Changing a nanobody's interface with UPF0235 protein ENV53_11625

Target, UPF0235 protein ENV53_11625 from a Candidatus Aminicenantes bacterium (possibly a single domain): MKKIRSEAETLLFKVRVKTKSSRPGVEVLGNDELLVRVRAAPERGQANEELCQLLARYFNRPRQAVTIISGVTSSSKRVVIEGVESASKPASGGKK

Starting binder, a 118-residue nanobody: QVQLVESGGGLVQAGGSLRLSCAASGSTEGLKLMGWYRQAPGKQRDFLAVIDSGGTAHYADSVKGRFTISRDNAKNTAYLQMNSLKVEDTAVYYCAAVLYSDPDKNYWGQGTQVTVSS

Predicted structure:
């Protein structure tokens, strides 16, 4: 049996993105839904890269753990985050 | 450089089952995610399911309880078991993959047609 320390799991979120924000950050909108504000404009993938970096920091995971799996060119995305520990999961209605 | 080939599509009666396969070939070291999507005529491509290298799966609400994604890492293959099929499941089904080396790039298969008749 594998060694188990704390629960780590892969999570899927629906993510709404706001670009050109002066206050970047991650806000929990629901159990599986996030609002992410980025400073970058939407062009040339810069907003997507900042989005993934903010999510990686929010969940205490390396950048490679974050993958946009749908909505790459849309403000409404689905994002997978691998290896999220229980302490890093967003609480319902909370900000982290 | 990954190529994905879907198979297993076809005509099936409503209430029936079908199993899709997606074989990855080429530079398949580091297959991070494999997933299934579908596109019905006149509609956008919809997310159905995704599975990571450790076997953890997530599903769209519309298919939970009826569809099961799985993967065989030794064969670089993902599967979609579809049960209790309905006419509205009629679509072209696409496999997608993401590599650890480039997590922002999705590789897509050519699609396989699934037609559910009443």
């Amino acid at each position: 049996m594998k060694k188990i320390r704390s629960e780590a799991e892969t999570l899927l979120f629906k993510v709404r993105v706001k670009t050109k924000s002066s206050r970047p950050g991650v806000e929990v909108l629901g159990n599986d839904e996030l609002l992410v504000r980025v400073r970058a404009a939407p062009e040339r993938g810069q907003a997507n890269e900042e989005l993934c970096q903010l999510l990686a920091r929010y969940f205490n995971r390396p950048r490679q753990a974050v993958t946009i799996i749908s909505g790459v060119t849309s403000s409404s995305k689905r994002v997978v985050i691998e290896g999220v520990e229980s302490a890093s999961k967003p609480a319902s209605g909370g900000k982290k | 450089q990954v190529q994905l080939v879907e198979s297993g599509g076809g005509l099936v009666q409503a209430g029936g089952s079908l199993r899709l396969s997606c074989a990855a070939s080429g530079s398949t070291e580091g297959l991070k995610l494999m997933g299934w999507y579908r596109q019905a005529p006149g509609k956008q491509r919809d997310f159905l399911a995704v599975i990571d290298s450790g076997g953890t799966a997530h599903y769209a609400d519309s298919v939970k309880g009826r569809f099961t994604i799985s993967r065989d890492n030794a064969k670089n293959t993902a599967y979609l078991q579809m049960n209790s099929l309905k006419v509205e499941d009629t679509a072209v089904y696409y496999c997608a993959a993401v590599l650890y080396s480039d997590p922002d790039k999705n590789y897509w298969g050519q699609g396989t047609q699934v037609t559910v008749s009443s």

The site covered the target's strand residues Thr10 to Leu12, Lys14, Val66 to Ser70, Arg78, Val80 and Glu82, plus helical Glu49 and Arg63 to Ala65. Numbering is sequential along each chain, with no antibody scheme. All structures and binding outcomes here were computed, and none came from an experiment. Each step changed the best binder so far, called the parent sequence.

Step 1 tried V50Y, T56S and P103L, and predicted binding was far worse than the parent sequence's. In CDR2, Val50 had rested against the target's Ile69 and Thr56 against its Thr10, while Pro103 in CDR3 only grazed the site. No reliable complex emerged. Tyrosine may have crowded Ile69, but the changes could not be separated.

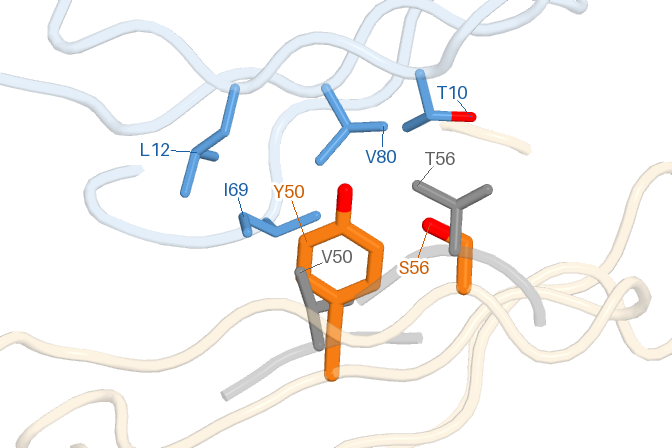
V50Y and T56S near Thr10, Leu12, Ile69 and Val80, with old side chains gray, new ones orange and target residues blue. Only one of the repeated predictions is pictured each time, with dashes for its possible hydrogen bonds; the text goes by what most predictions agree on, which may be fewer bonds.

Step 2 set Y100F and D104Y, both in CDR3, against the parent sequence, and modelled binding was inferior. Asp104 had formed a salt bridge with the target's Arg63, despite lying near the like-charged Glu49. Tyrosine merely leaned on Arg63, so the lost charge pair was a plausible cost. Phe100 gave up Tyr100's faint contact with the target's Glu82.

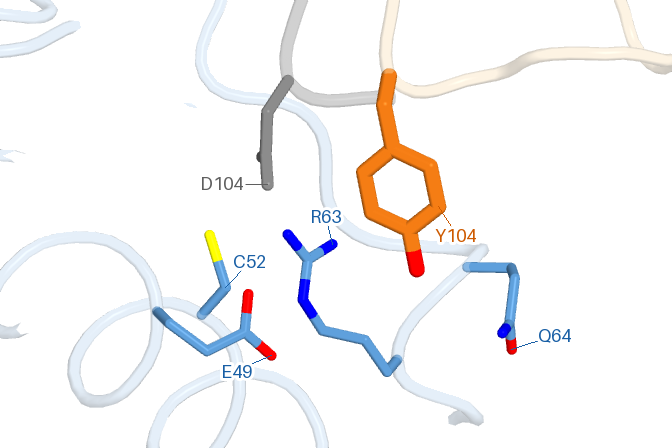
D104Y with the target's Glu49, Arg63 and Gln64.

With D52R and P103S in step 3, the binder was predicted to bind much less tightly. Asp52 in CDR2 had hydrogen-bonded to the target's Thr10 while sitting near its Glu82. Arginine might seem a better neighbour for that acid, but the variant had no dependable placement to examine.

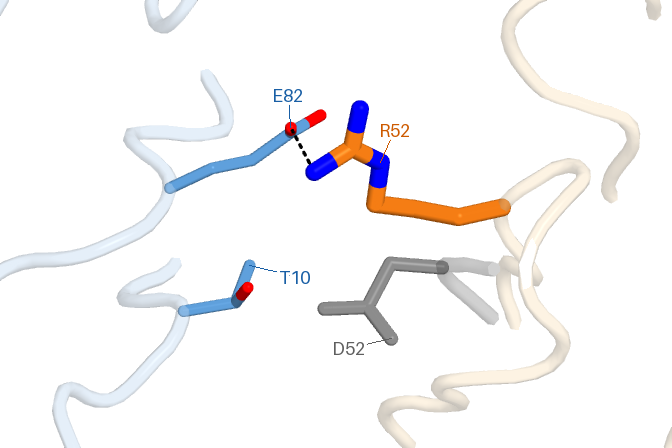
D52R with the target's Thr10 and Glu82.

Step 4 brought K32S, L33E and H58F, and the modelled interaction suffered. In CDR1, Lys32 had hydrogen-bonded to the target's Thr67 and Gln64 backbone and paired with its Glu82, while Leu33 lay against Thr67 and Val80. The binder now sat differently. Glu33 formed a salt bridge with the target's Arg78, Ser32 skimmed its Ser70, and position 58 in CDR2 moved from the Thr10 strand to Thr67, Ile69, Val80 and Glu82. The new contacts apparently did not repay the old.

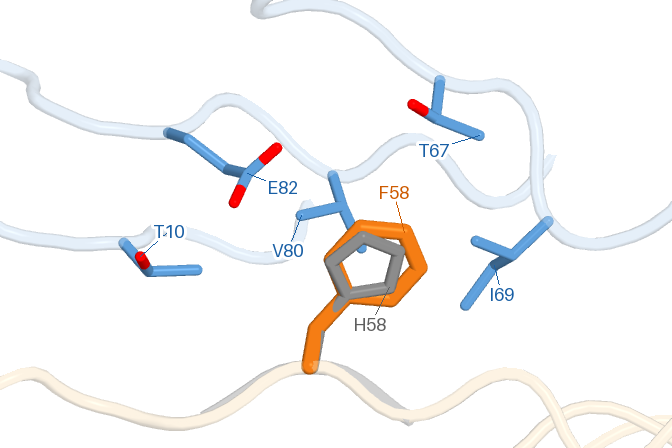
H58F with the target's Thr10, Thr67, Ile69, Val80 and Glu82, the old binder overlaid on the new pose.

For L33F, Y100F and N106D in step 5, expected binding was far weaker than the parent sequence's. Tyr100 and Asn106 in CDR3 had been marginal contacts, whereas Leu33 fitted against the target's Thr67 and Val80. A rigid ring may not have suited that spot, though no credible complex was available to show it.

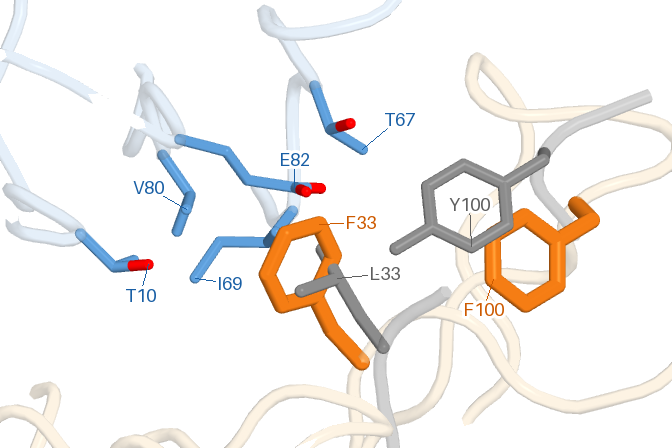
L33F and Y100F with the target's Thr10, Thr67, Ile69, Val80 and Glu82.

Step 6 made V50T, D52F and Y100T, leaving the parent sequence the better predicted binder by a wide margin. Threonine put a hydroxyl where valine had met the target's greasy Ile69, and phenylalanine could not supply Asp52's hydrogen bond to its Thr10. Either might explain why the binder found no settled position.

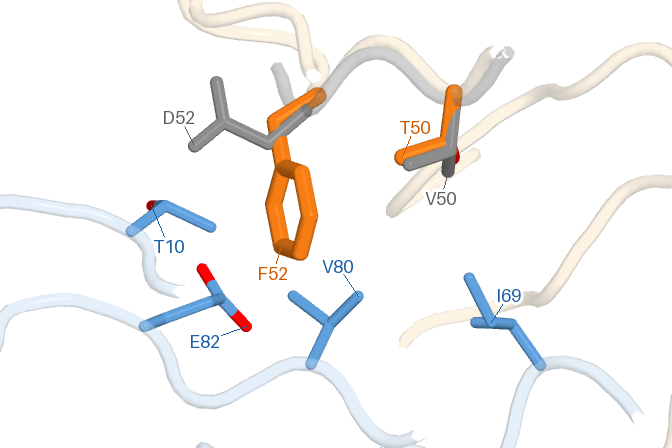
D52F and V50T with the target's Thr10, Ile69, Val80 and Glu82.

Step 7, K32L with L33A, was computed to be far worse. Leucine lacked the amine that had tied Lys32 to the target's Gln64, Thr67 and Glu82, and alanine offered little to cover its Val80. The complex could not be modelled with any certainty.

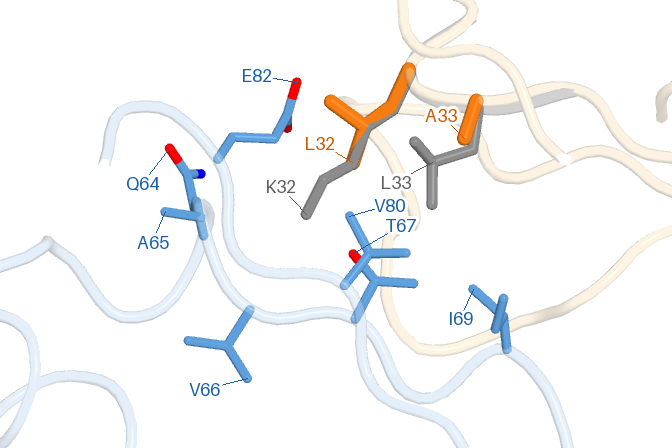
K32L and L33A overlaid on the earlier pose, with the target's Gln64, Thr67, Val80 and Glu82.

Step 8 compared L33I and Y100R with the parent sequence, and predicted binding was inferior. Ile33 still met the target's Thr67 and Val80 and also reached Glu82, which Arg100 only brushed. The binder's Lys32 lost its salt bridge to Glu82, suggesting that even a leucine isomer could disturb this corner.

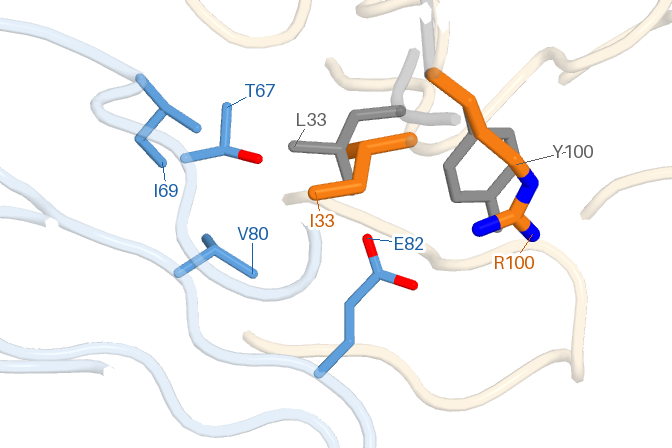
L33I and Y100R with the target's Thr67, Ile69, Val80 and Glu82.

With H58F and D102N in step 9, the binder was predicted to bind more tightly, and this became the parent sequence. Phe58 lost histidine's hydrogen bond to the target's Thr10 backbone but still lay along Thr10, Leu11 and Leu12, while the binder's Phe47 let go of Leu12. A nonpolar ring plausibly suited this stretch when CDR1 was intact, as it had not been in step 4. Position 102 in CDR3 had no lasting contact either way, but removing its charge may also have mattered.

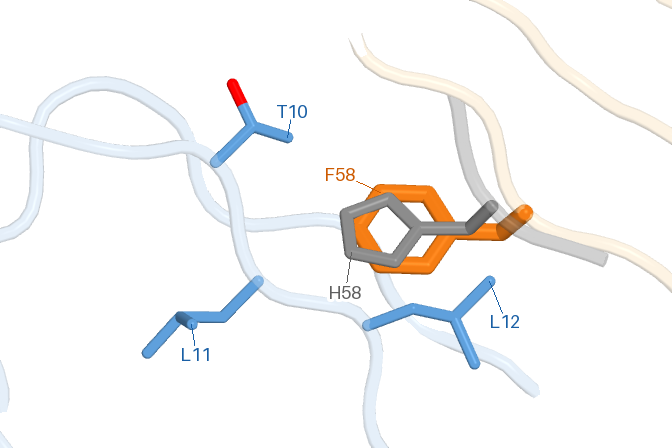
H58F with the target's Thr10, Leu11 and Leu12.

Under K32H, L33I and P103I in step 10, the modelled interaction suffered badly, and no trustworthy complex formed. Histidine, shorter and mostly neutral, was probably a poor substitute for Lys32 beside the target's Glu82. The step also replaced Leu33 and Pro103, the latter by then resting on the target's Gln64.

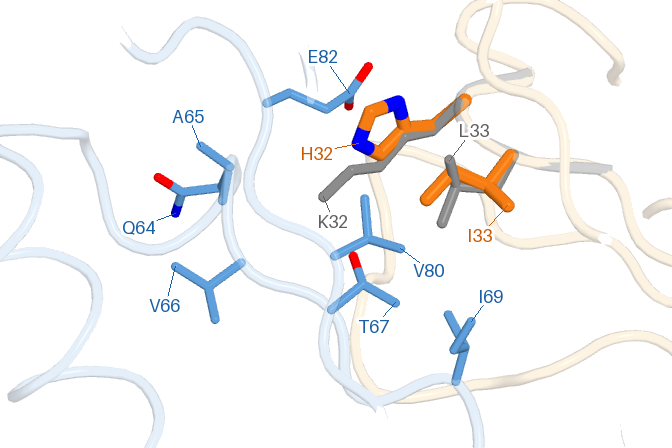
K32H and L33I overlaid on the earlier pose, with the target's Gln64, Thr67, Val80 and Glu82.

For T56V, Y100R and N106F in step 11, expected binding was stronger, and the variant became the parent sequence. Asn106 had made no consistent contact, but Phe106 covered the target's Thr67 and Ile69. Arg100 formed the salt bridge with Glu82 that it had missed alongside Ile33 in step 8. Val56 touched the target's Thr10 less than threonine had. The added nonpolar cover and the charge pair were both reasonable sources of the gain.

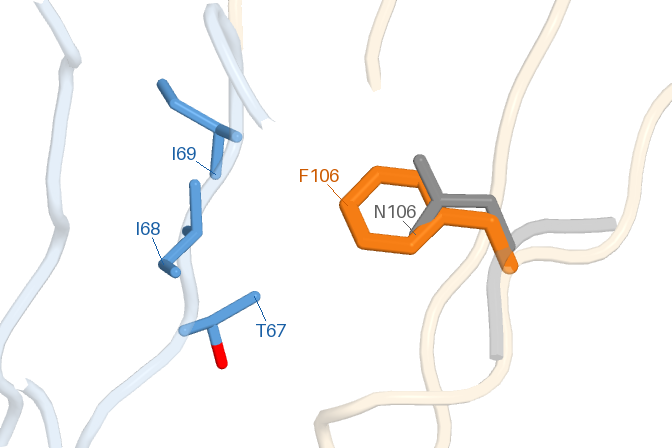
N106F with the target's Thr67, Ile68 and Ile69.

Step 12 introduced L33H, P103Q and F106L, and the parent sequence remained the better predicted binder. His33 gained a hydrogen bond to the target's Glu82 but left Val80, and Leu106 dropped Thr67 and only grazed Ile68 and Ile69. Gln103 stayed against the target's Gln64. The new polar bond seemed not to offset the thinner packing.

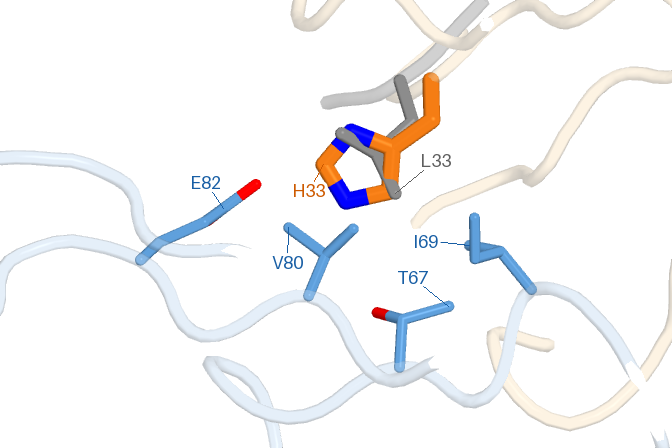
L33H with the target's Thr67, Ile69, Val80 and Glu82.

Step 13, L33A with V98I and F106L, was computed to be far worse. Ile98 in CDR3 met the target's Thr67 as valine had, but Ala33 fell out of contact and Leu106 kept only Ile69. Shrinking both side chains probably left Thr67 and Val80 poorly covered.

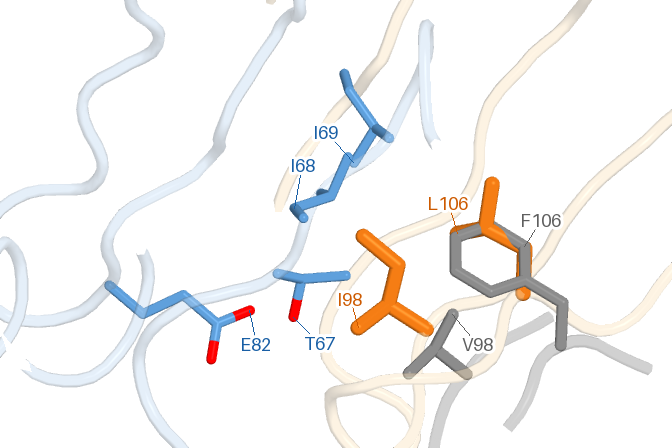
F106L and V98I with the target's Thr67, Ile68, Ile69 and Glu82.

Step 14 set L33R and D52A against the parent sequence, and modelled binding was far inferior. Arg33 kept leucine's contacts and added a hydrogen bond to the target's Thr67 and a salt bridge to Glu82. However, Ala52 lost the target's Thr10, Lys32 lost its bond to Thr67, and Val50 came off Ile69. The added bonds apparently could not make up for these losses.

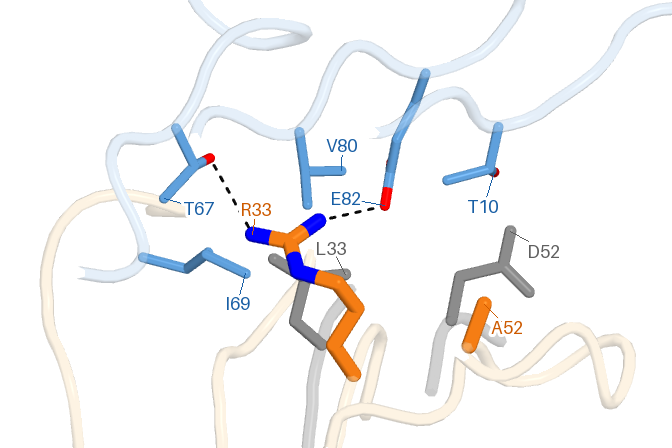
L33R and D52A with the target's Thr10, Thr67, Ile69, Val80 and Glu82.

With L33Y, D52S and F58Y in step 15, the binder was predicted to bind much less tightly. Tyr33 hydrogen-bonded to the target's Glu82 while Lys32 lost its salt bridge there, perhaps through competition. Ser52, despite its hydroxyl, did not keep the bond to the target's Thr10, and Tyr58 no longer met Leu11.

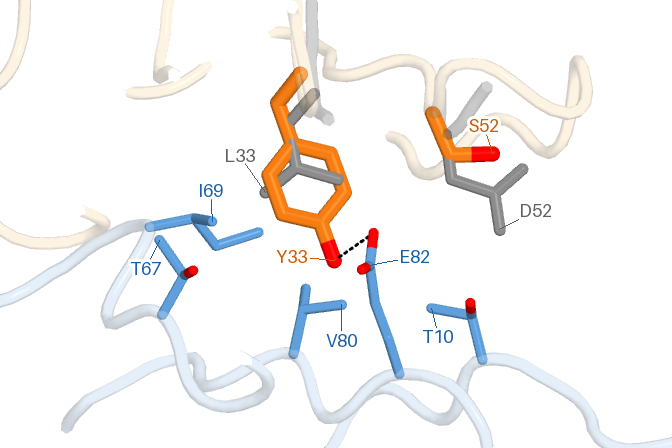
L33Y and D52S with the target's Thr10, Thr67, Ile69, Val80 and Glu82.

Step 16 made D104N and F106N, and the modelled interaction suffered. Asn104 removed the like-charge approach to the target's Glu49 and hydrogen-bonded to both Glu49 and Arg63, but gave up the salt bridge. Asn106 uncovered the target's Thr67 and Ile69, which alone might have accounted for the decline.

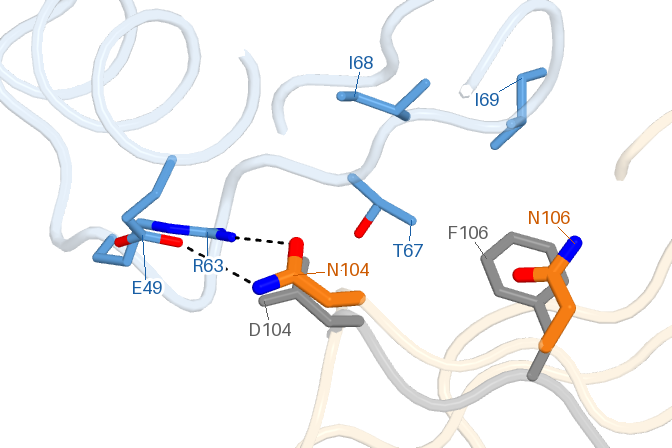
D104N and F106N with the target's Glu49, Arg63, Thr67 and Ile69.

For V56H and F106V in step 17, expected binding was weaker than the parent sequence's. Neither new side chain stayed in touch with the target, although the binder's Tyr37 gained packing against Ile69. Val56 had contributed little contact, so losing the ring over the target's Thr67 and Ile69 was the likelier cause.

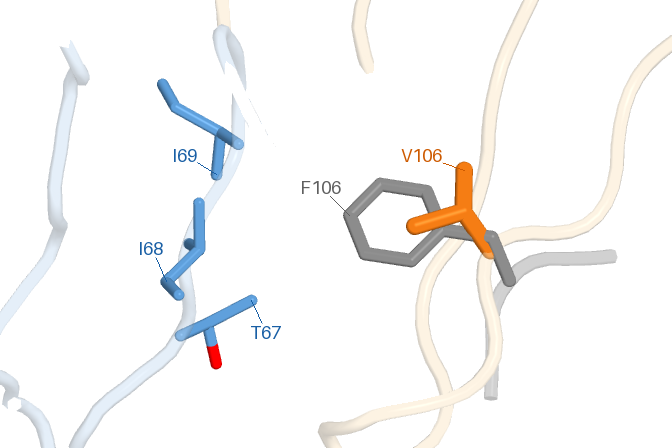
F106V with the target's Thr67, Ile68 and Ile69.

Step 18 tried V50W, D52I and R100K, and the parent sequence stayed far ahead in predicted binding. Trp50 still met the target's Ile69, but Phe106 lost that residue and Leu33 lost Val80, as though the large ring had pushed them off. Ile52 touched the target's Thr10 without a hydrogen bond, and Lys100 failed to keep arginine's salt bridge to Glu82.

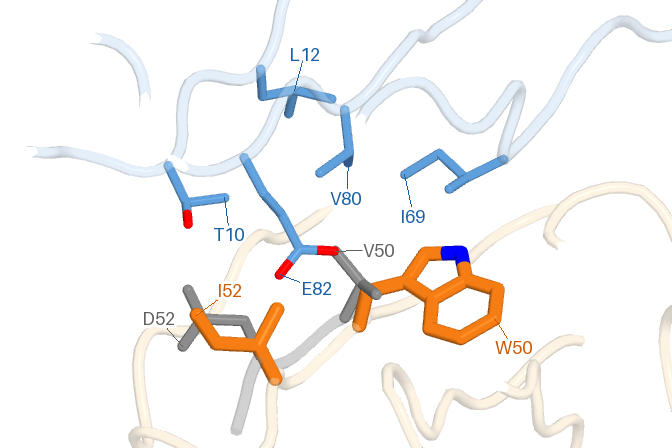
D52I and V50W with the target's Thr10, Leu12, Ile69, Val80 and Glu82.

Step 19, L33M with P103A, was computed to be worse. Met33 still met the target's Thr67 and Val80, Ala103 still met its Gln64, and the binder's Tyr37 gained packing against Ile69. The contacts did not explain the loss, though methionine and alanine are both more flexible than the residues they replaced.

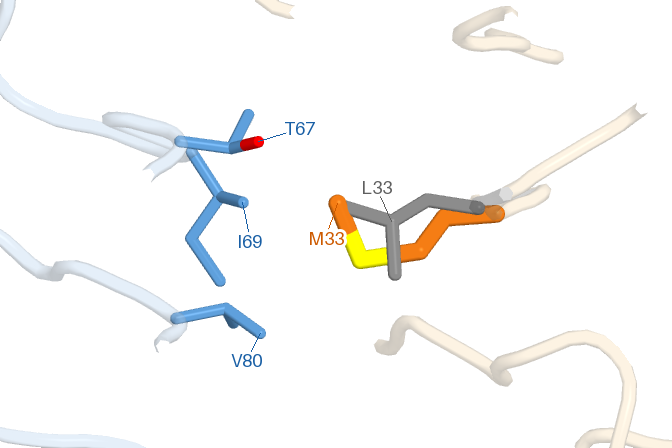
L33M with the target's Thr67, Ile69 and Val80.

The best design came from step 11 and carried T56V, H58F, Y100R, D102N and N106F. It was predicted to bind far better than the starting nanobody, with a confidently modelled interface.

Final sequence: QVQLVESGGGLVQAGGSLRLSCAASGSTEGLKLMGWYRQAPGKQRDFLAVIDSGGVAFYADSVKGRFTISRDNAKNTAYLQMNSLKVEDTAVYYCAAVLRSNPDKFYWGQGTQVTVSS

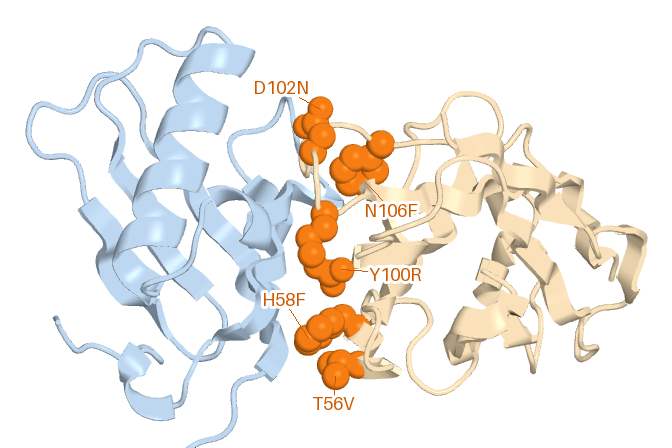
The final complex, with the target pale blue, the binder pale orange and side chains that differ from the start as orange spheres.

Every step combined changes, so preferences at single positions remain inferences. The predictions favored nonpolar cover over the target's Thr67, Ile69 and Val80, supplied by the binder's Leu33, Val50, Val98 and Phe106, with Phe58 along the target's Thr10 to Leu12. In the framework, Phe47 met the target's Ile69, Ser70 and Arg78, Tyr37 hydrogen-bonded to the Ile69 backbone, and Asp61 paired with Lys14, though none of these was varied. Around that patch, the predictions favored Lys32 and Arg100 facing the target's Glu82, Asp104 facing its Arg63, and Asp52 bonded to its Thr10, even though both aspartates lay near target acids.

They disfavored every variant that replaced the binder's Lys32, Leu33, Val50, Asp52, Pro103 or Asp104, or put a smaller side chain in place of Phe106. New polar bonds from position 33 never came with better predicted binding, so the models favored keeping leucine there and meeting the target's Glu82 with the basic side chains at 32 and 100.